The target is the UPF0346 protein SaurJH9_1481 from Staphylococcus aureus.

Target sequence: MKNYSFYQFVMTVRGRHDDKGRLAEEIFDDLAFPKHDDDFNILSDYIETHGDFTLPMSVFDDLYEEYTEWLKF

Starting antibody Fv (chains H: and L:, each numbered sequentially; target residues take no prefix): VH: EVQLVQSGAEVKKPGESLKISCKGSGYSFSKLRIGWVRQMPGKGLEWMGMIGVSGGVTRYSPSFQGQVTISADKSITTAYLQWSSLKASDTAMYYCARRITWTRDPIYDPWGQGTLVTVSS VL: DIVMTQTPLSSPVTLGQPASISCRSSQSLVRNDGVIQLSWLQQRPGQPPRLLIYKASDRASGVPDRFSGSGAGTDFTLKISRVEAEDVGVYYCMQSFKRPHTFGGGTKVEIK

The predicted pose of the binder on its target:
């Protein structure tokens, strides 16, 4: 299977005209984002505790679900 | 009004399996996180873990990892807590609570009414 | 794990008088935007927990203004300005800053 990171997936989401695209831009703009961690709970904890992220956690949950589906290709 | 309705009290023997439920009513919980909390008789509250209902992704407290299984069925807005083999020390009240996800507010609200589990010979 | 320490363990209070409950965390609960991930819960006898206060100081919907929360960093206080009979129960602080989320040991408020 291909081993693409969540961060690599998020780079393909940038430019969308929805909340997922907005979250992707927030992730890109965060220089300290854990780019090499793919674990849902690590990423969720990071986003929940960092104020630079303004979107609801449900947007992250949906984006992560999309990532897991994307990995199946 | 959003409510969490838990399954009824259980009286079980050691070694039996059990699955208790927490159902959202009043609107869909398909994109919500549900936490489980134990309260042993006469004791305080202990966070057991949580589940993102949509993706089924779980996080366990280290104290409960491997001791219970948390799961969900998003088609009926229900989260579950289950044991494959109950022990007498599992006797407790079990609560579910909603972790809010449509904002970034750091809260658990609402709480279910609780499910009393009694495990005795 | 973040340890939450509550004092006192029991707070017998004369009806109509104030009560004050302290909670201390083993590390900061402050998000980098200043949001404090500390909640106060009320558990009346025989009842599930109920959210009272979140973000250290914000009252949840339907919570009377006699309940107030304060604090910063690692030291937090819940105050009840005038205790009523319906306020009898156990009060817990809870942190949601790091998993596992953890609770204080509880403070029993009772009428003497």
């Amino acid at each position: 299977m291909k081993n693409y990171s969540f961060y690599q997936f998020v780079m393909t989401v940038r430019g969308r005209h929805d909340d997922k695209g907005r979250l992707a831009e927030e992730i890109f703009d965060d220089l300290a984002f854990p780019k090499h961690d793919d674990d849902f709970n690590i990423l969720s904890d990071y986003i929940e505790t960092h104020g630079d992220f303004t979107l609801p956690m449900s947007v992250f949950d949906d984006l992560y679900e999309e990532y897991t589906e994307w990995l199946k290709f | 009004e959003v409510q969490l309705v838990q399954s009824g009290a259980e009286v079980k023997k050691p070694g039996e399996s059990l699955k208790i439920s927490c159902k959202g009513s009043g609107y869909s919980f398909s994109k919500l996180r549900i936490g489980w909390v134990r309260q042993m008789p006469g004791k305080g509250l202990e966070w057991m873990g949580m589940i993102g209902v949509s993706g089924g992704v779980t996080r366990y407290s280290p104290s409960f990892q491997g001791q219970v299984t948390i799961s969900a069925d998003k088609s009926i807005t229900t989260a579950y807590l289950q044991w494959s083999s109950l022990k007498a020390s599992d006797t407790a009240m079990y609560y579910c609570a909603r972790r809010i996800t449509w904002t970034r507010d750091p809260i658990y609200d609402p709480w279910g009414q609780g499910t009393l589990v009694t495990v005795s010979s | 794990d973040i340890v939450m320490t509550q004092t006192p363990l029991s707070s017998p209070v004369t009806l109509g008088q104030p009560a004050s409950i302290s909670c201390r965390s083993s590390q900061s609960l402050v998000r980098n935007d200043g949001v404090i991930q500390l909640s106060w819960l009320q558990q009346r006898p025989g009842q599930p927990p109920r959210l009272l206060i979140y973000k250290a100081s914000d009252r949840a919907s339907g919570v009377p203004d006699r309940f107030s929360g304060s604090g910063a960093g690692t030291d937090f206080t819940l105050k009840i300005s005038r205790v009523e009979a319906e306020d009898v129960g156990v009060y817990y602080c809870m942190q949601s800053f790091k998993r596992p989320h953890t609770f204080g040991g509880g403070t029993k408020v009772e009428i003497k």

All structures and binding changes here are computed predictions, not measurements.

## Variant 1: CDR-H3

Introduced into this binder, H:T101Y + H:R104V is a large predicted setback, so the starting design remains the reference. There, H:Thr101 pairs backbone to backbone with Met57 and Ser58, while H:Arg104 hydrogen-bonds to the backbone of Ile47, Glu48, His50 and Phe53. Valine cannot supply those side-chain bonds, and tyrosine may crowd the pairing, but the variant has no reliable pose to confirm either explanation.

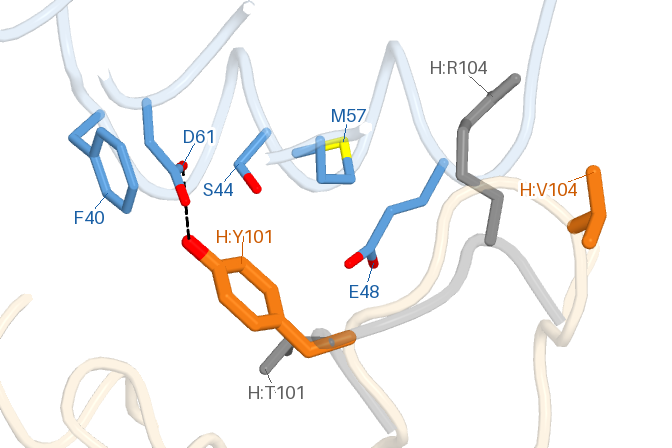
H:T101Y + H:R104V with the old binder overlaid on the new pose: old side chains gray, new ones orange, and target Phe40, Ser44, Glu48, Met57 and Asp61 blue. These views use one predicted model apiece and draw its polar contacts as dashes; only those that persist from model to model count as bonds in the text.

## Variant 2: aromatics and an amide

After H:R33Y + H:T101W + H:R104Y + L:R99N, the binder is predicted to hold the target more loosely than the reference does. Besides altering the same CDR-H3 positions, this removes the charges pairing H:Arg33 with Glu48 and Asp61, and L:Arg99 with Asp45. That plausibly hurts on an acidic surface, though the new contacts are uncertain.

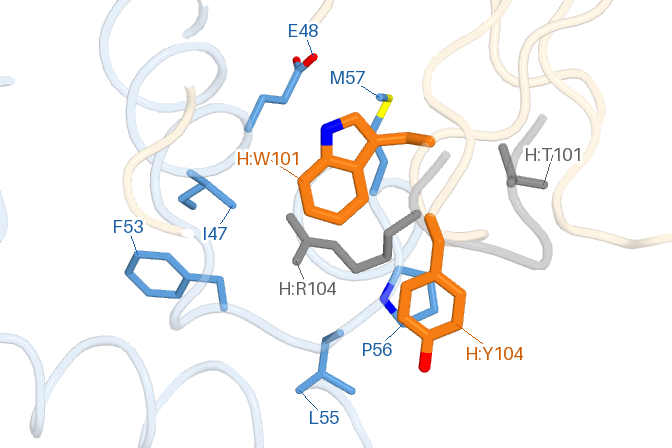
H:T101W + H:R104Y near Ile47, Glu48, Phe53 and Met57, with the old binder overlaid on the new pose.

## Variant 3: a CDR-H2 glycine

With H:G52Y, the binder far outperforms the reference in the model. H:Gly52 makes no steady contact, whereas tyrosine lies against Phe40, Asp61 and Glu65 and hydrogen-bonds to Glu65. The ring likely fills unused space along the target's helices.

Elsewhere, H:Arg59 gains a salt bridge to Asp45, and H:Arg99 settles against Glu48 and Met57, while the bridges from H:Arg33 to Glu48 and H:Lys74 to Glu65 disappear. This variant becomes the reference.

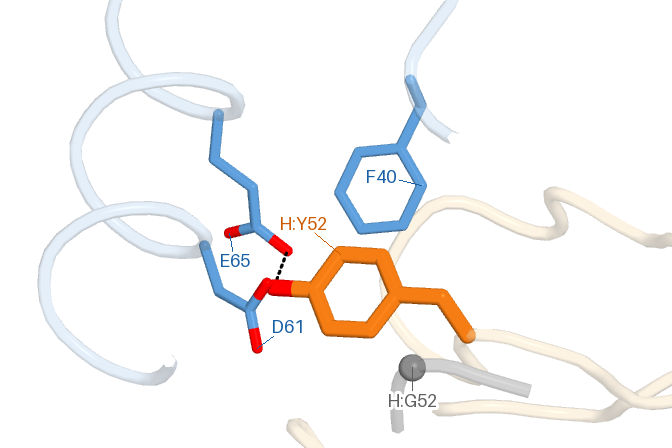
H:G52Y beside Phe40, Asp61 and Glu65.

## Variant 4: loops on both chains

Relative to the reference, H:R59Y + H:R104K + L:N32T + L:F97L is expected to bind far worse. H:Tyr59 still touches Asn41 but loses the hydrogen bond to its backbone and the Asp45 salt bridge. H:Lys104 keeps the bonds to the target backbone, yet its packing shifts from Ile47 and Phe53 to Glu48 and Met57. L:Thr32 adds contacts and L:Leu97 stays peripheral, so I suspect the arginine replacements, though neither is isolated.

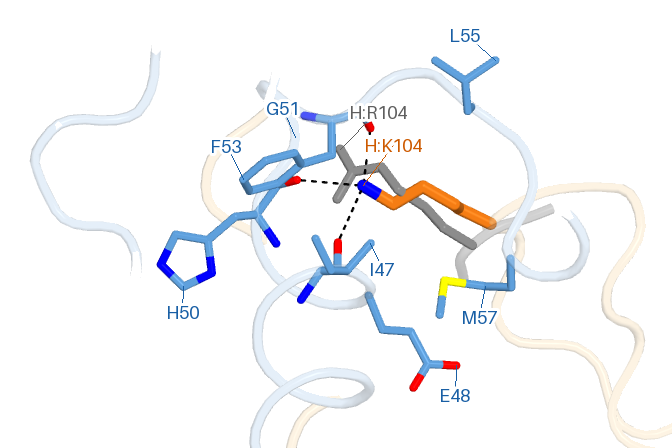
H:R104K among Ile47, Glu48, His50, Phe53 and Met57.

## Variant 5: heavy loops and CDR-L1

Per the model, H:R59V + H:W102A + L:R31A + L:N32H sharply lowers affinity. No dependable pose emerges. Valine cannot reproduce the H:Arg59 bridge to Asp45, nor alanine the L:Arg31 hydrogen bond to the Glu48 backbone. Those losses seem likelier causes than trimming H:Trp102, which only grazes Pro56.

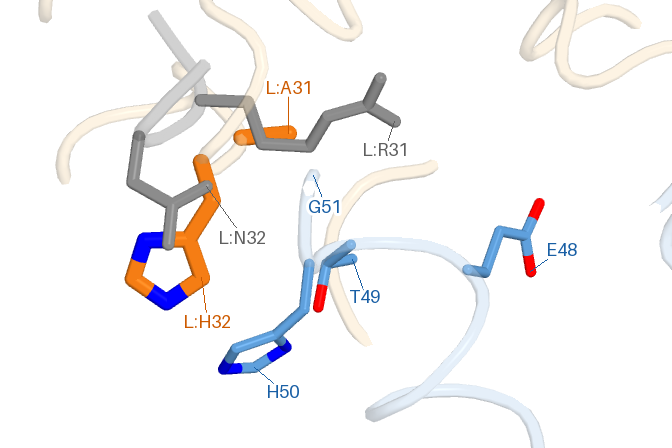
L:R31A + L:N32H near Glu48, Thr49, His50 and Gly51.

## Variant 6: the CDR-H3 tryptophan

When introduced alone, H:W102E has essentially no effect on predicted binding, and the reference stays. Both side chains merely brush Pro56. Tolerating a switch from a large aromatic to an acid suggests that this side chain contributes little.

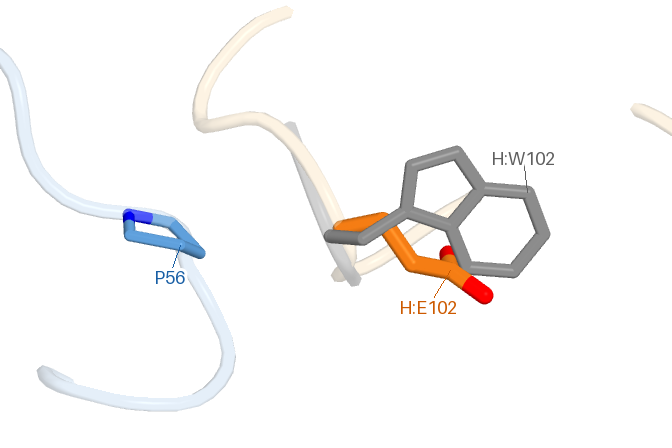
H:W102E beside Pro56.

## Variant 7: arginines to amides

H:R33N + H:R59Q + L:R31Q + L:R99N is a major setback for computed binding. In the reference, H:Arg33 pairs with Asp61, H:Arg59 with Asp45, and L:Arg99 with Asp45 and Glu48, while L:Arg31 reaches the Glu48 backbone. Amides can hydrogen-bond, but they are shorter and uncharged. Lost charge complementarity is a reasonable inference, although the model cannot place this binder confidently.

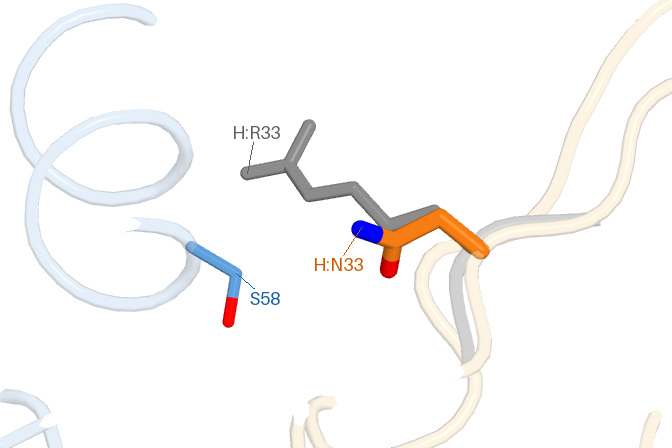
H:R33N near Ser58, with the old binder superimposed on the new pose.

## Variant 8: a hydroxyl and a charge

After H:Y52F + L:D33N, the modelled grip is probably looser than the reference's, and neither replacement is kept. H:Phe52 preserves the ring packing but lacks the hydroxyl that bonds to Glu65. L:Asn33 rests on Gly51 as the aspartate does. H:Arg99 and H:Arg104 also lose packing, so the hydroxyl cannot be singled out.

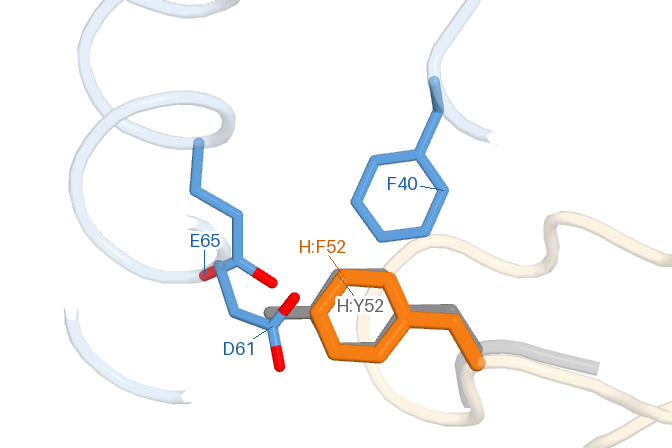
H:Y52F against Phe40, Asp61 and Glu65.

## Variant 9: polar positions in CDR-H2

With H:S54K + H:R59T, the binder falls far short of the reference in predicted binding. Lysine beside Glu65 looks attractive, but it only leans on that residue, forming no salt bridge and giving up serine's hydrogen bond. H:Lys31 and H:Tyr52 lose their polar links to Glu65 too. H:Thr59 touches Asn41 without bonding to it or to Asp45. Either replacement could be responsible.

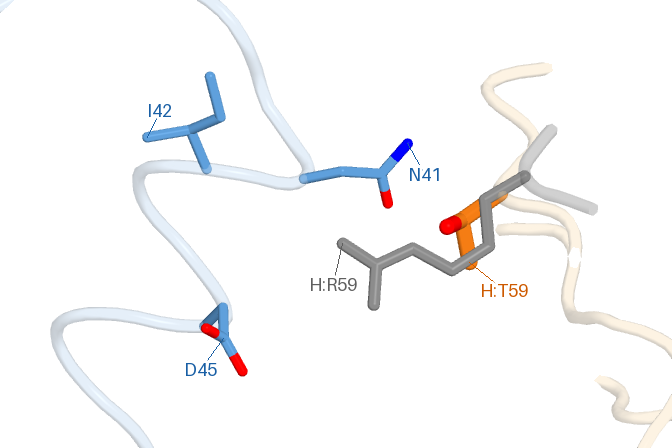
H:R59T near Asn41, Ile42 and Asp45.

## Variant 10: around the rim

Relative to the reference, H:V57A + H:W102E + L:N32S + L:Q37L is predicted to bind better, and all four are carried forward. H:Ala57 retains contact with Phe40, H:Glu102 and L:Leu37 remain marginal, and L:Ser32 gives up asparagine's bond to the Gly51 backbone, which H:Arg104 now engages. These small shifts do not clearly explain the gain.

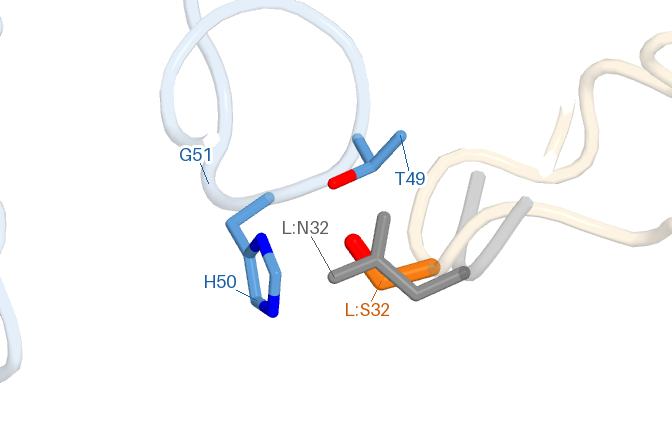
L:N32S beside Thr49, His50 and Gly51.

## Variant 11: a ring and three arginines

Per the model, H:Y52N + H:R99Y + L:R31N + L:R99Y greatly reduces affinity. It removes the ring against Phe40 together with arginines that all engage Glu48. The resulting pose is unreliable, but weakening both patches at once would account for the drop.

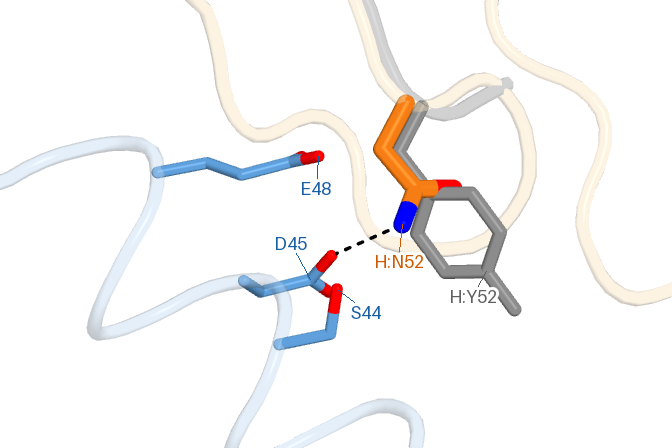
H:Y52N near Ser44, Asp45 and Glu48, with the old binder overlaid on the new pose.

## Variant 12: a CDR-L3 serine

When introduced into this binder, L:S96V leaves predicted binding about the same and is not kept. Neither serine nor valine contacts the target steadily. Elsewhere, H:Gly55 gains a backbone bond to Glu65, while H:Thr103 and H:Arg104 lose bonds to Met57 and Gly51, respectively.

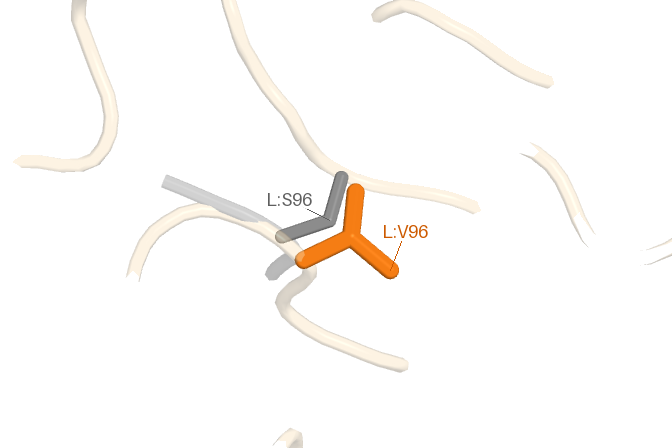
L:S96V, with no target residue close enough to draw.

## Variant 13: CDR-H2 and CDR-L1

H:Y52F + L:S32K is a neutral change for modelled binding, so the reference stands. Phenylalanine again keeps the packing without the Glu65 hydrogen bond, and L:Lys32 finds no steady partner. Read alongside variant 8, this suggests that the ring matters more than its hydroxyl.

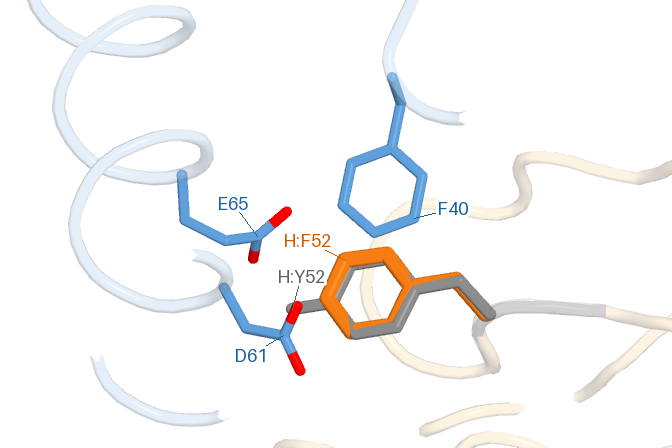
H:Y52F with Phe40, Asp61 and Glu65.

## Variant 14: mostly the light chain

After H:V53P + L:L37Y + L:A60F + L:R99K, the binder is expected to hold on about as tightly as the reference, which stays unchanged. L:Lys99 preserves the bridges to Asp45 and Glu48, while H:Pro53 and L:Phe60 make no lasting contact. L:Tyr37 adds a bond to the Glu48 backbone, perhaps offset by contacts lost from CDR-H3.

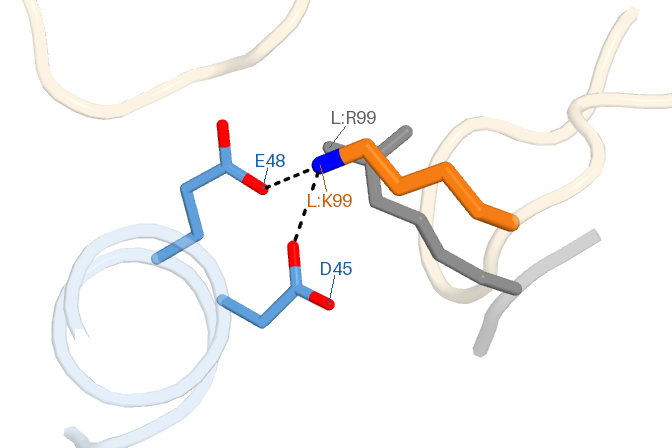
L:R99K beside Asp45 and Glu48.

## Variant 15: CDR-H2 and CDR-L3

With H:G55L + L:R99K, the binder outperforms the reference in predicted binding, and both replacements are kept. H:Gly55 hardly reaches Glu65, whereas leucine nestles against Phe40, Tyr64 and Glu65. L:Lys99 again makes the same salt bridges as arginine. Extra hydrophobic burial by leucine is the likelier explanation, although it is not tested alone.

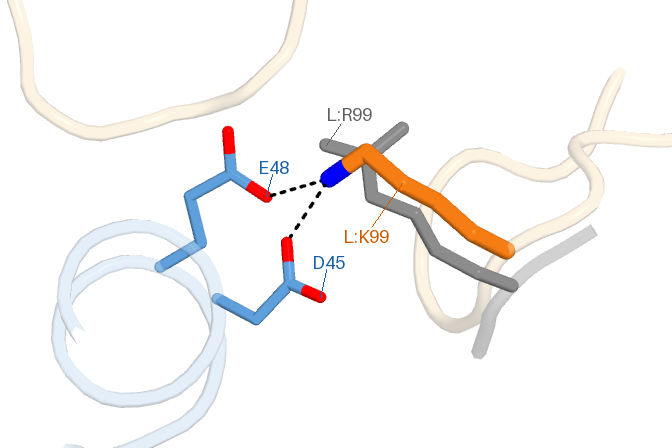
L:R99K with Asp45 and Glu48.

## Putting it together

The best design overall is variant 15, predicted to bind far better than the start. It carries H:G52Y + H:G55L + H:V57A + H:W102E + L:N32S + L:Q37L + L:R99K.

Its sequence: VH: EVQLVQSGAEVKKPGESLKISCKGSGYSFSKLRIGWVRQMPGKGLEWMGMIYVSLGATRYSPSFQGQVTISADKSITTAYLQWSSLKASDTAMYYCARRITETRDPIYDPWGQGTLVTVSS VL: DIVMTQTPLSSPVTLGQPASISCRSSQSLVRSDGVILLSWLQQRPGQPPRLLIYKASDRASGVPDRFSGSGAGTDFTLKISRVEAEDVGVYYCMQSFKKPHTFGGGTKVEIK

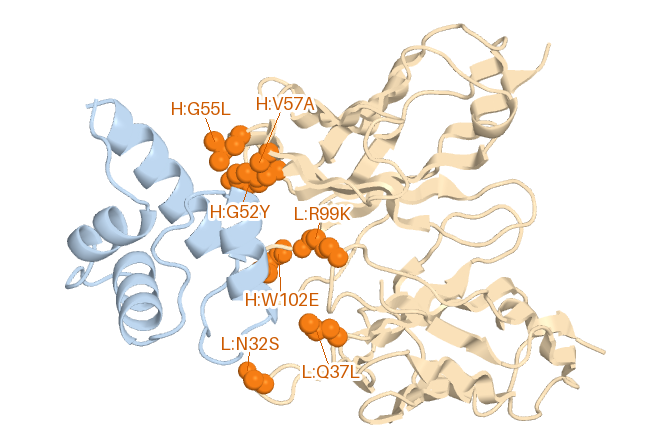
The final complex, with the target pale blue, the binder pale orange and side chains that differ from the start as orange spheres.

The predictions favor covering the target's Phe40 patch with an aromatic at H:52, the clearest single gain, and probably a hydrophobic side chain such as leucine at H:55, reaching Tyr64. Nearby, H:Ser54 and the H:Tyr52 hydroxyl give Glu65 hydrogen-bond partners.

They also favor long, positive side chains facing the target's acids: H:Lys31 for Asp62 and Glu65, H:Arg33 for Asp61, H:Arg59 for Asp45, H:Arg99 for Glu48, and lysine or arginine at L:99 for Asp45 and Glu48. Exposed target backbone from Ile47 to Ser58 is met by the side chains of H:Arg104 and L:Arg31 and the backbones of H:Thr101 and H:Thr103.

H:102, L:32, L:37 and L:96 appear more forgiving. Avoid neutralizing the interface arginines, and be wary of bulky aromatics at H:101 or lysine at H:54 or H:104. Every variant containing such replacements is predicted to bind worse, although each changes several positions together.